The starting design is a nanobody that sits against an ester cyclase from Actinomycetospora, touching it with all three CDR loops and part of its framework. No binder described here has been made or assayed; all structures and binding effects are predictions.

Target: MTIRDDIEKGTALYNKGDVDGFCSYYGPETVLTTPDGRFEGLQNIRPYVQSLYDAFPSGGVSVGRYRENGDLYFGEFTVQGVNTGPLAMPDGSQLPATHRSVEVAAVEVARAENGRIVEHRMVWDNMAFLSQLGLVPES

Starting nanobody: EVQLVESGGGLVQAGGSLGLSCSASGLNLGYYVLGWYRQAPGKQREFVARIINSDNIDYADTVKGRFTISRDNAKNTVYLQMNSLKPEDTAVYYCSSGRLFGPQYWGQGTLVTVSS

Structure prediction before any mutation:
């Protein structure tokens, strides 16, 4: 079983709204880092991933090119969807759906230990994401 | 180290006005959701105002029409203009910043006292 196999299976589960299934490929102490923050451990990762699906309930993640060498995985993915659900605010409240479409290209790095992903870093243009939603701050 | 610092609090008579500001060090506020919250003695902290951009501004019902939130990204600062102040506006006012889907940062708070 490869890291790529786990990424593909996890992505498919996420796209169906199965956040627990997606998170089953992580260990209990996994660190997920994205432009939205650093999430240490499943107790912090799961609510974050759930909030992303809640905002974009079609999932819309497509994995692309990749390279895997030993315990490291580098890959591309895209997210395409419409914001039809609430957006999680930092204070725990919600912003109403914008009903706008997004398309975002991303890269990710994953490291596995003992058959689990233990470090996962994702990078995308967060300004482009917010701009598509109409939520870019003005000067 | 990230720090949010509020200023402008103080004592004011009912019906008066007061402007609060909050600036950041160690953090560029340009991509953040900015807000003001308040906590009166013995009460839970409550939402006052929030700004993303000119099209995405929200106020608590209790302050609509009296308070105005604004931001100046060039000065790395968020403001709260408070007019027609009432004794029930007495509270510690906290500025906040955070990204959508991300964590929230808080200031230390500035006390506003509105006397009757």
């Amino acid at each position: 079983m490869t890291i790529r196999d786990d990424i593909e299976k996890g992505t498919a589960l996420y796209n169906k709204g199965d956040v627990d299934g997606f998170c089953s490929y992580y260990g209990p102490e996994t660190v997920l880092t994205t432009p939205d923050g650093r999430f240490e451990g499943l107790q912090n990762i799961r609510p974050y991933v759930q909030s992303l699906y809640d905002a974009f309930p079609s999932g819309g993640v497509s994995v692309g090119r990749y390279r895997e060498n030993g315990d490291l995985y580098f890959g591309e993915f895209t997210v395409q969807g419409v914001n039809t659900g609430p957006l999680a605010m930092p204070d725990g409240s919600q912003l109403p759906a914008t009903h706008r479409s997004v398309e975002v290209a991303a890269v990710e790095v994953a490291r596995a230990e003992n058959g689990r992903i233990v470090e996962h870093r994702m990078v995308w243009d967060n300004m482009a994401f917010l701009s598509q939603l109409g939520l870019v701050p003005e000067s | 180290e990230v720090q949010l610092v509020e200023s402008g609090g103080g004592l004011v008579q009912a019906g008066g006005s007061l402007g609060l500001s909050c600036s950041a060090s160690g953090l560029n506020l340009g991509y953040y959701v900015l807000g003001w919250y308040r906590q009166a003695p013995g009460k839970q902290r409550e939402f006052v105002a929030r700004i993303i951009n000119s099209d995405n501004i929200d106020y608590a019902d209790t302050v609509k029409g009296r308070f105005t939130i604004s931001r100046d990204n060039a000065k790395n600062t968020v403001y709260l203009q408070m007019n027609s102040l009432k004794p029930e506006d007495t509270a510690v006012y906290y500025c906040s910043s955070g990204r959508l889907f991300g964590p929230q940062y808080w200031g230390q708070g500035t006390l506003v006292t509105v006397s009757s």

Numbering runs sequentially along each chain rather than by an antibody scheme. In CDR3, binder Phe101 lies among target residues including Tyr48, Leu52, Leu87 and Phe129, and forms a backbone hydrogen bond with Ala88. Binder Tyr37 and Arg50 engage target Asp91, while CDR2 meets the target loop from Gly134 onward. Each round edits the reference, the best design so far, which is initially this one.

Round 1 changes Ile52 to Thr and Phe101 to Leu: a far worse binder in the prediction, with no reliable pose. In the reference, Ile52 touches target Leu135 and Phe101 fills a largely hydrophobic pocket. Both replacements offer less nonpolar surface, which may explain the loss, and neither is kept.

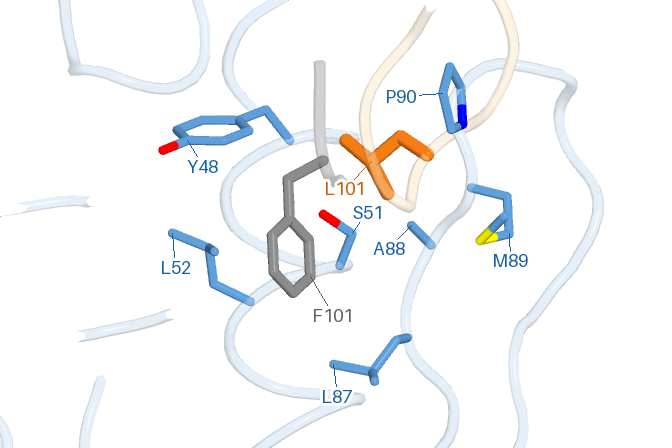
Phe101 to Leu, overlaid on the earlier pose near target Tyr48, Leu52 and Leu87, with the old side chain gray, the new one orange and target residues blue. Dashes in these pictures mark polar contacts in a single prediction; a bond that most other predictions lack is treated as absent in the text.

In round 2, with Val33 to Ile and Arg99 to Ile, the binder is predicted to hold the target more tightly. In CDR1, the longer Ile33 keeps target Met89 and also reaches Pro90. In CDR3, Ile99 trades a hydrogen bond to the target Pro35 backbone for packing on Asp36. Added nonpolar contact plausibly helps, and the pair becomes the reference.

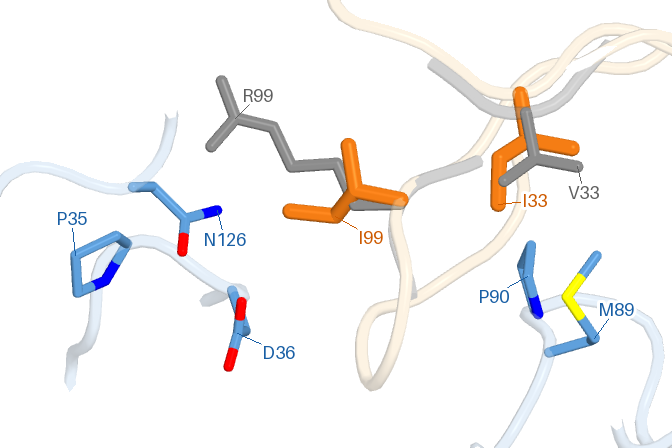
Arg99 to Ile and Val33 to Ile, with target Pro35, Asp36, Met89 and Pro90.

The round 3 variant, Arg50 to Lys with Phe101 to Tyr, is dropped: its predicted binding is far worse, and its placement is uncertain. Lysine keeps the charge but may not reproduce the arginine's salt bridge to target Asp91, while tyrosine brings a hydroxyl to the hydrophobic pocket. Either could be responsible.

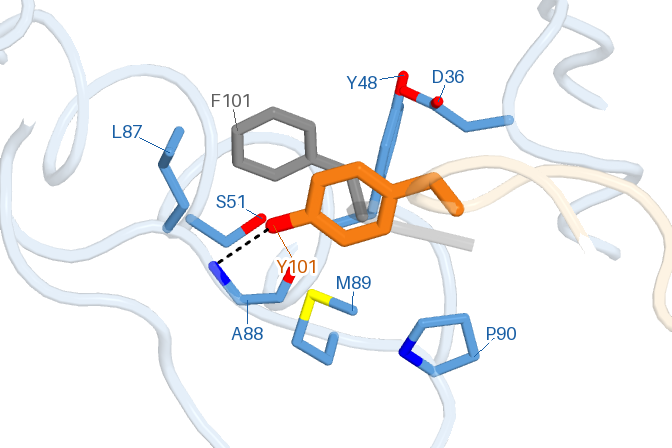
Phe101 to Tyr, with target Asp36, Tyr48, Ser51 and Leu87.

Per the model, round 4's Asn53 to Pro and Leu100 to Phe boost affinity. Pro53 packs on target Val136, giving up the asparagine's hydrogen bonds to the Gly134 and Val136 backbone, and binder Ile52 loses target Leu135. Leu100 by now touches target Leu87 and Leu130, whereas Phe100 spans Met89, Leu95, Leu130 and Leu135. The broader hydrophobic coverage may outweigh the lost bonds. Both edits enter the reference.

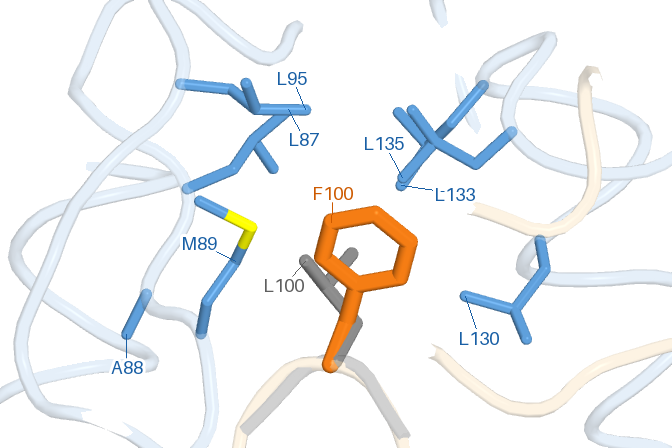
Leu100 to Phe, with target Met89, Leu95, Leu130 and Leu135.

Introduced in round 5, Phe100 to Leu and Phe101 to Ala are a large predicted setback, leaving no dependable pose. Both rings that cover the target's hydrophobic surface are gone. Earlier designs dock with Leu100, so the pocket vacated by Ala101 is the likelier cause. The reference stands.

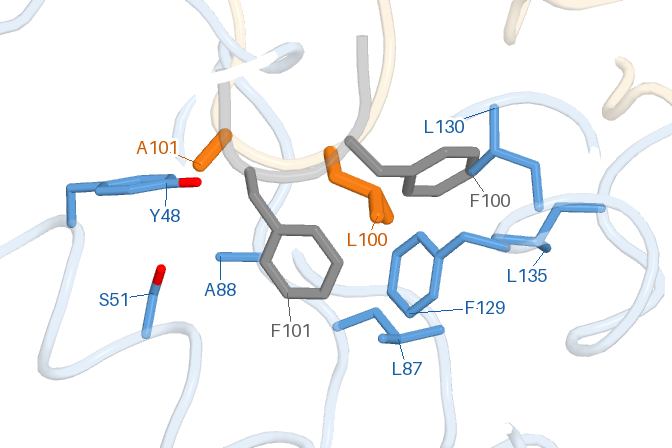
Phe101 to Ala and Phe100 to Leu, with target Tyr48, Leu87, Phe129 and Leu130.

With Tyr31 to Arg and Ser54 to His in round 6, the modelled association deteriorates. Arg31 packs on target Met127 as the tyrosine does. Where Ser54 only grazes the target, His54 hydrogen-bonds to the Gly134 and Val136 backbone and packs on Leu135 and Val136. Target Met89 loses binder Arg50 but gains Ile52. These contacts do not explain the decline, and the pair is discarded.

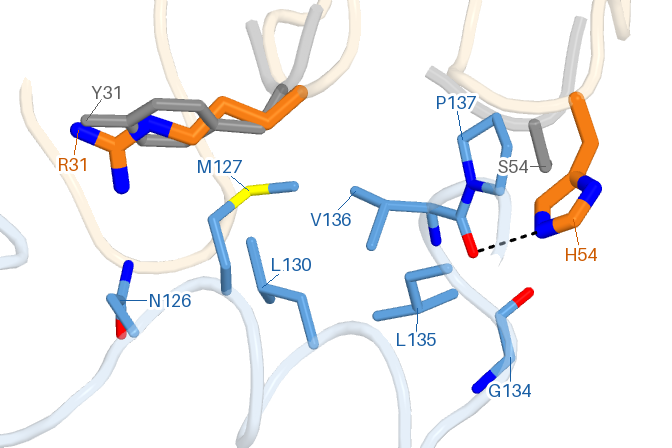
Ser54 to His and Tyr31 to Arg, with target Met127, Gly134, Leu135 and Val136.

Round 7 changes Pro53 to Val and Gly102 to Asn: a much poorer predicted binder, with no credible docking. The reference, which is retained, has Pro53 against target Val136 and Gly102 just brushing Asp36, Phe39 and Pro90. A side chain at 102 may crowd the target or distort CDR3, though losing the rigid proline could also matter.

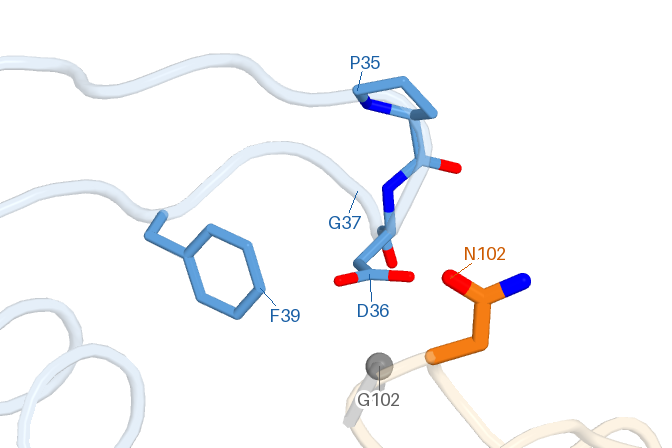
Gly102 to Asn, with target Pro35, Asp36, Gly37 and Phe39.

In round 8, Ile33 to Leu and Pro53 to Ser are predicted to loosen binding. Leu33 preserves the contacts with target Met89 and Pro90, but Ser53 leaves Val136 and only skims Leu135. Binder Ile99 and Phe100 gain target Leu130 and Leu87, respectively. The lost proline packing is a plausible cause, though it is not isolated. Neither edit is kept.

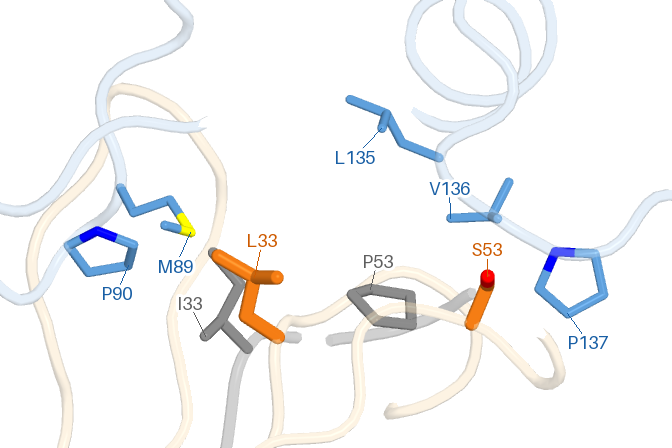
Ile33 to Leu and Pro53 to Ser, with target Met89, Pro90, Leu135 and Val136.

The round 9 variant, Arg50 to Gly with Ile52 to Phe, is set aside as a weaker predicted binder. Phe52 packs on target Met89, which Ile52 hardly reaches, but Gly50 loses both that methionine and the salt bridge to Asp91. Binder Tyr37 and Gln104 also lose their hydrogen bonds to target Asp91, suggesting that Arg50 organizes this polar cluster.

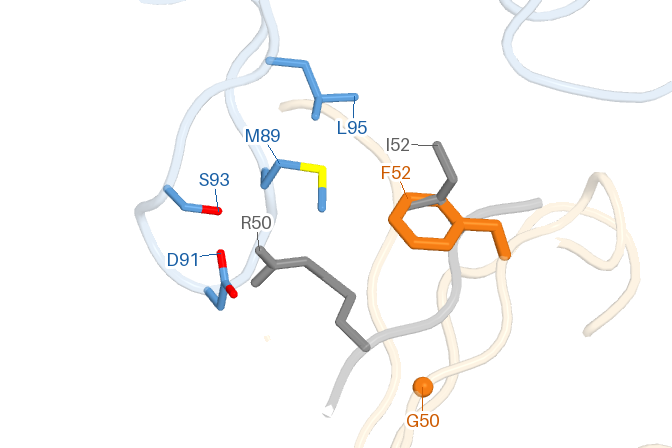
Arg50 to Gly and Ile52 to Phe, with target Met89, Asp91, Ser93 and Leu95.

According to the model, round 10's Ile99 to Gly and Gln104 to Ala sharply lower affinity, and no trustworthy pose emerges. In the reference, Ile99 now makes only glancing contacts, while Gln104 packs on target Pro90 and Asp91 and bonds to the latter's backbone. Losing that bond or making CDR3 more flexible could each be costly. Both edits are rejected.

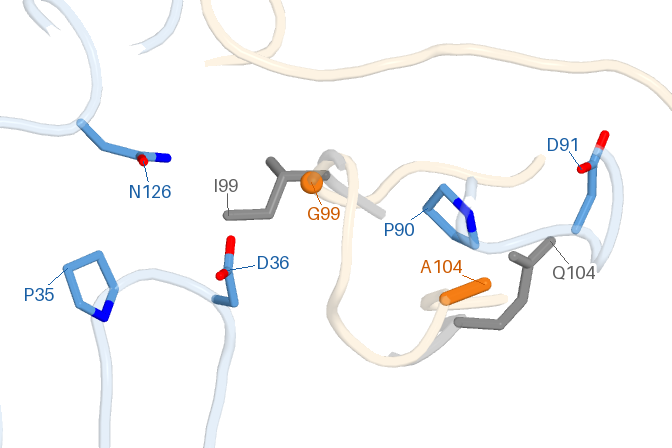
Gln104 to Ala and Ile99 to Gly, with target Pro35, Asp36, Pro90 and Asp91.

Introduced in round 11, Pro53 to Leu and Gly102 to Trp are a severe setback for predicted binding, again without a settled pose. The edits remove the proline from target Val136 and place a bulky ring where glycine skirts Asp36 and Phe39. As in round 7, crowding or altered loop shape is plausible, and the reference is unchanged.

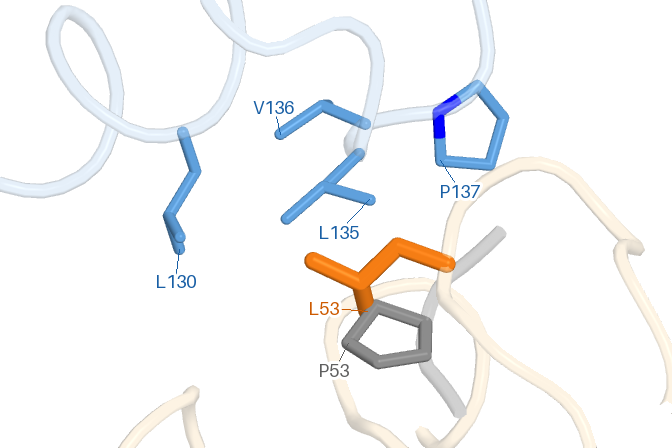
Pro53 to Leu, with target Leu130, Leu135, Val136 and Pro137.

With Ile99 to Lys and Gln104 to Ala in round 12, the computed association seems to hold, so the reference stays. Lys99 replaces faint contacts with a hydrogen bond to the target Pro35 backbone, and Ala104 keeps Pro90 but loses Asp91. This variant differs from round 10's only at position 99, which implicates glycine in that collapse, perhaps through loop flexibility.

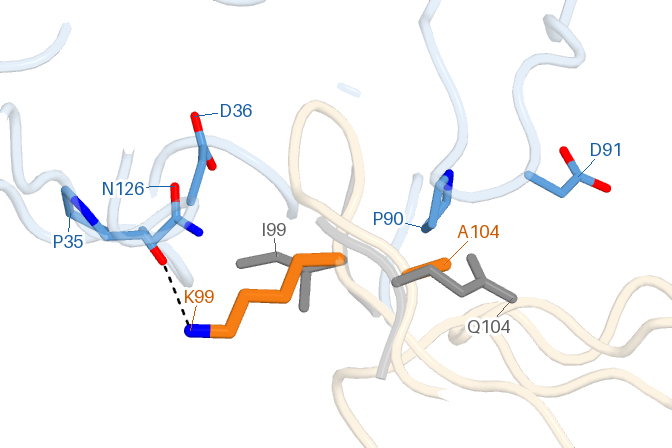
Ile99 to Lys and Gln104 to Ala, with target Pro35, Asp36, Pro90 and Asp91.

Round 13 changes Ser54 to Asn and Gln104 to Ala: a better predicted binder, and the new reference. Unlike the loosely touching serine, Asn54 hydrogen-bonds to the target Gly134 backbone, pairs backbone to backbone with Leu135, and packs on Leu135 and Val136. Ala104 again retains only target Pro90. Asn54 is the likelier contributor, but it is not tried alone, and round 6 shows that similar contacts guarantee no gain.

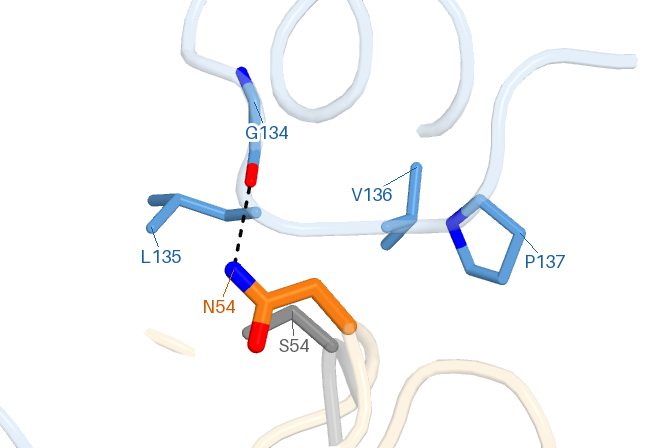
Ser54 to Asn, with target Gly134, Leu135, Val136 and Pro137.

In round 14, with Gly30 to Arg and Ile99 to Gln, the binder is expected to bind much like the reference, which remains. Gly30 grazes target Pro137, and Arg30 extends just as lightly to Glu138 and Ser139. Gln99 exchanges packing on target Asp36 for a bond to the Pro35 backbone, while binder Phe101 stops packing on target Ala88. These small shifts may offset one another.

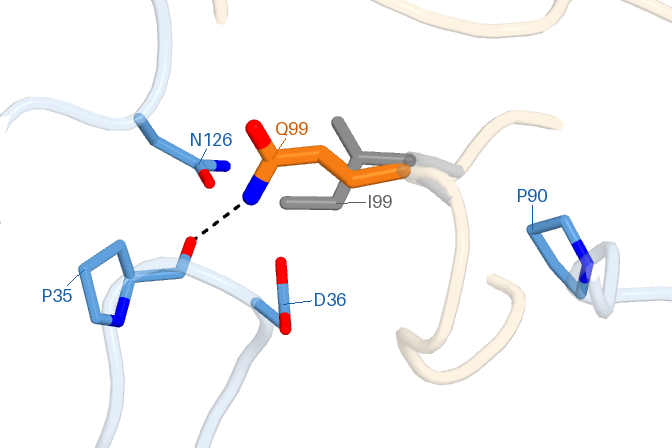
Ile99 to Gln, with target Pro35, Asp36, Pro90 and Asn126.

The round 15 variant, Tyr31 to Glu with Ile99 to Leu, shows no real gain or loss in predicted binding and is not adopted. Glu31 still packs on target Met127, and Leu99 on Asp36, suggesting that neither contact requires the earlier side chain.

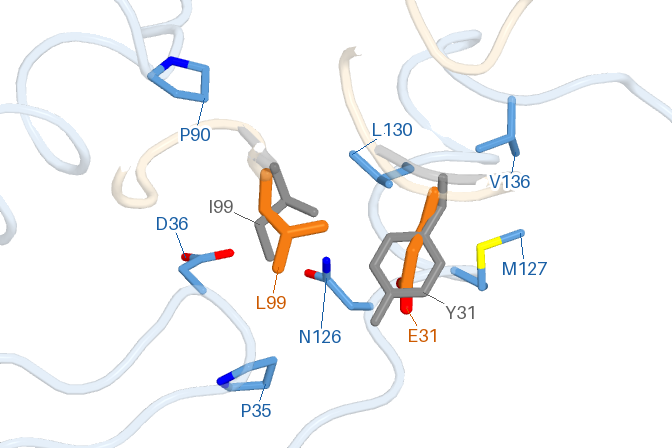
Ile99 to Leu and Tyr31 to Glu, with target Pro35, Asp36, Asn126 and Met127.

The best design overall comes from round 13 and carries Ile33, Pro53, Asn54, Ile99, Phe100 and Ala104. Its interface is modelled with confidence, and its predicted binding is far better than that of the starting design.

Final nanobody: EVQLVESGGGLVQAGGSLGLSCSASGLNLGYYILGWYRQAPGKQREFVARIIPNDNIDYADTVKGRFTISRDNAKNTVYLQMNSLKPEDTAVYYCSSGIFFGPAYWGQGTLVTVSS

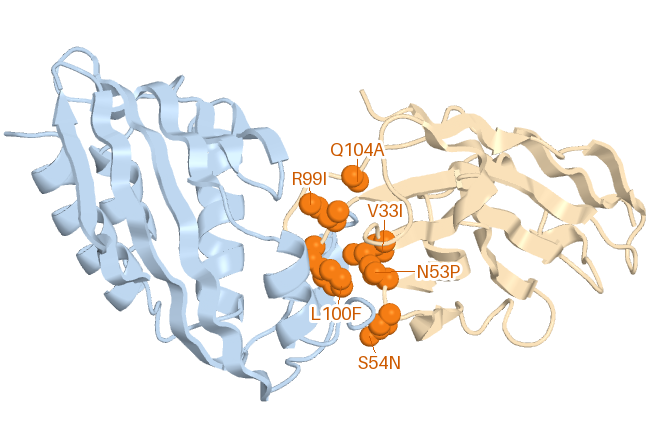
The final complex, with the target pale blue, the binder pale orange and side chains that differ from the start as orange spheres.

For this target, the predictions favor a hydrophobic core with polar anchors, although paired edits leave individual contributions uncertain. Binder Phe101 fills the pocket around target Tyr48, Leu52, Leu87 and Phe129, Phe100 covers the patch around Leu95, Leu130 and Leu135, and Ile33 rests on Met89 and Pro90. Binder Arg50 and Tyr37 hold target Asp91, while Pro53 and Asn54 supply packing and backbone hydrogen bonds along target Gly134 to Val136. Position 99 accepts varied side chains, position 104 tolerates alanine, and position 31 need not be aromatic. The predictions argue against glycine at 99, against adding a side chain at Gly102, and against replacing Phe101, Arg50 or Pro53, as every variant that does so fares worse.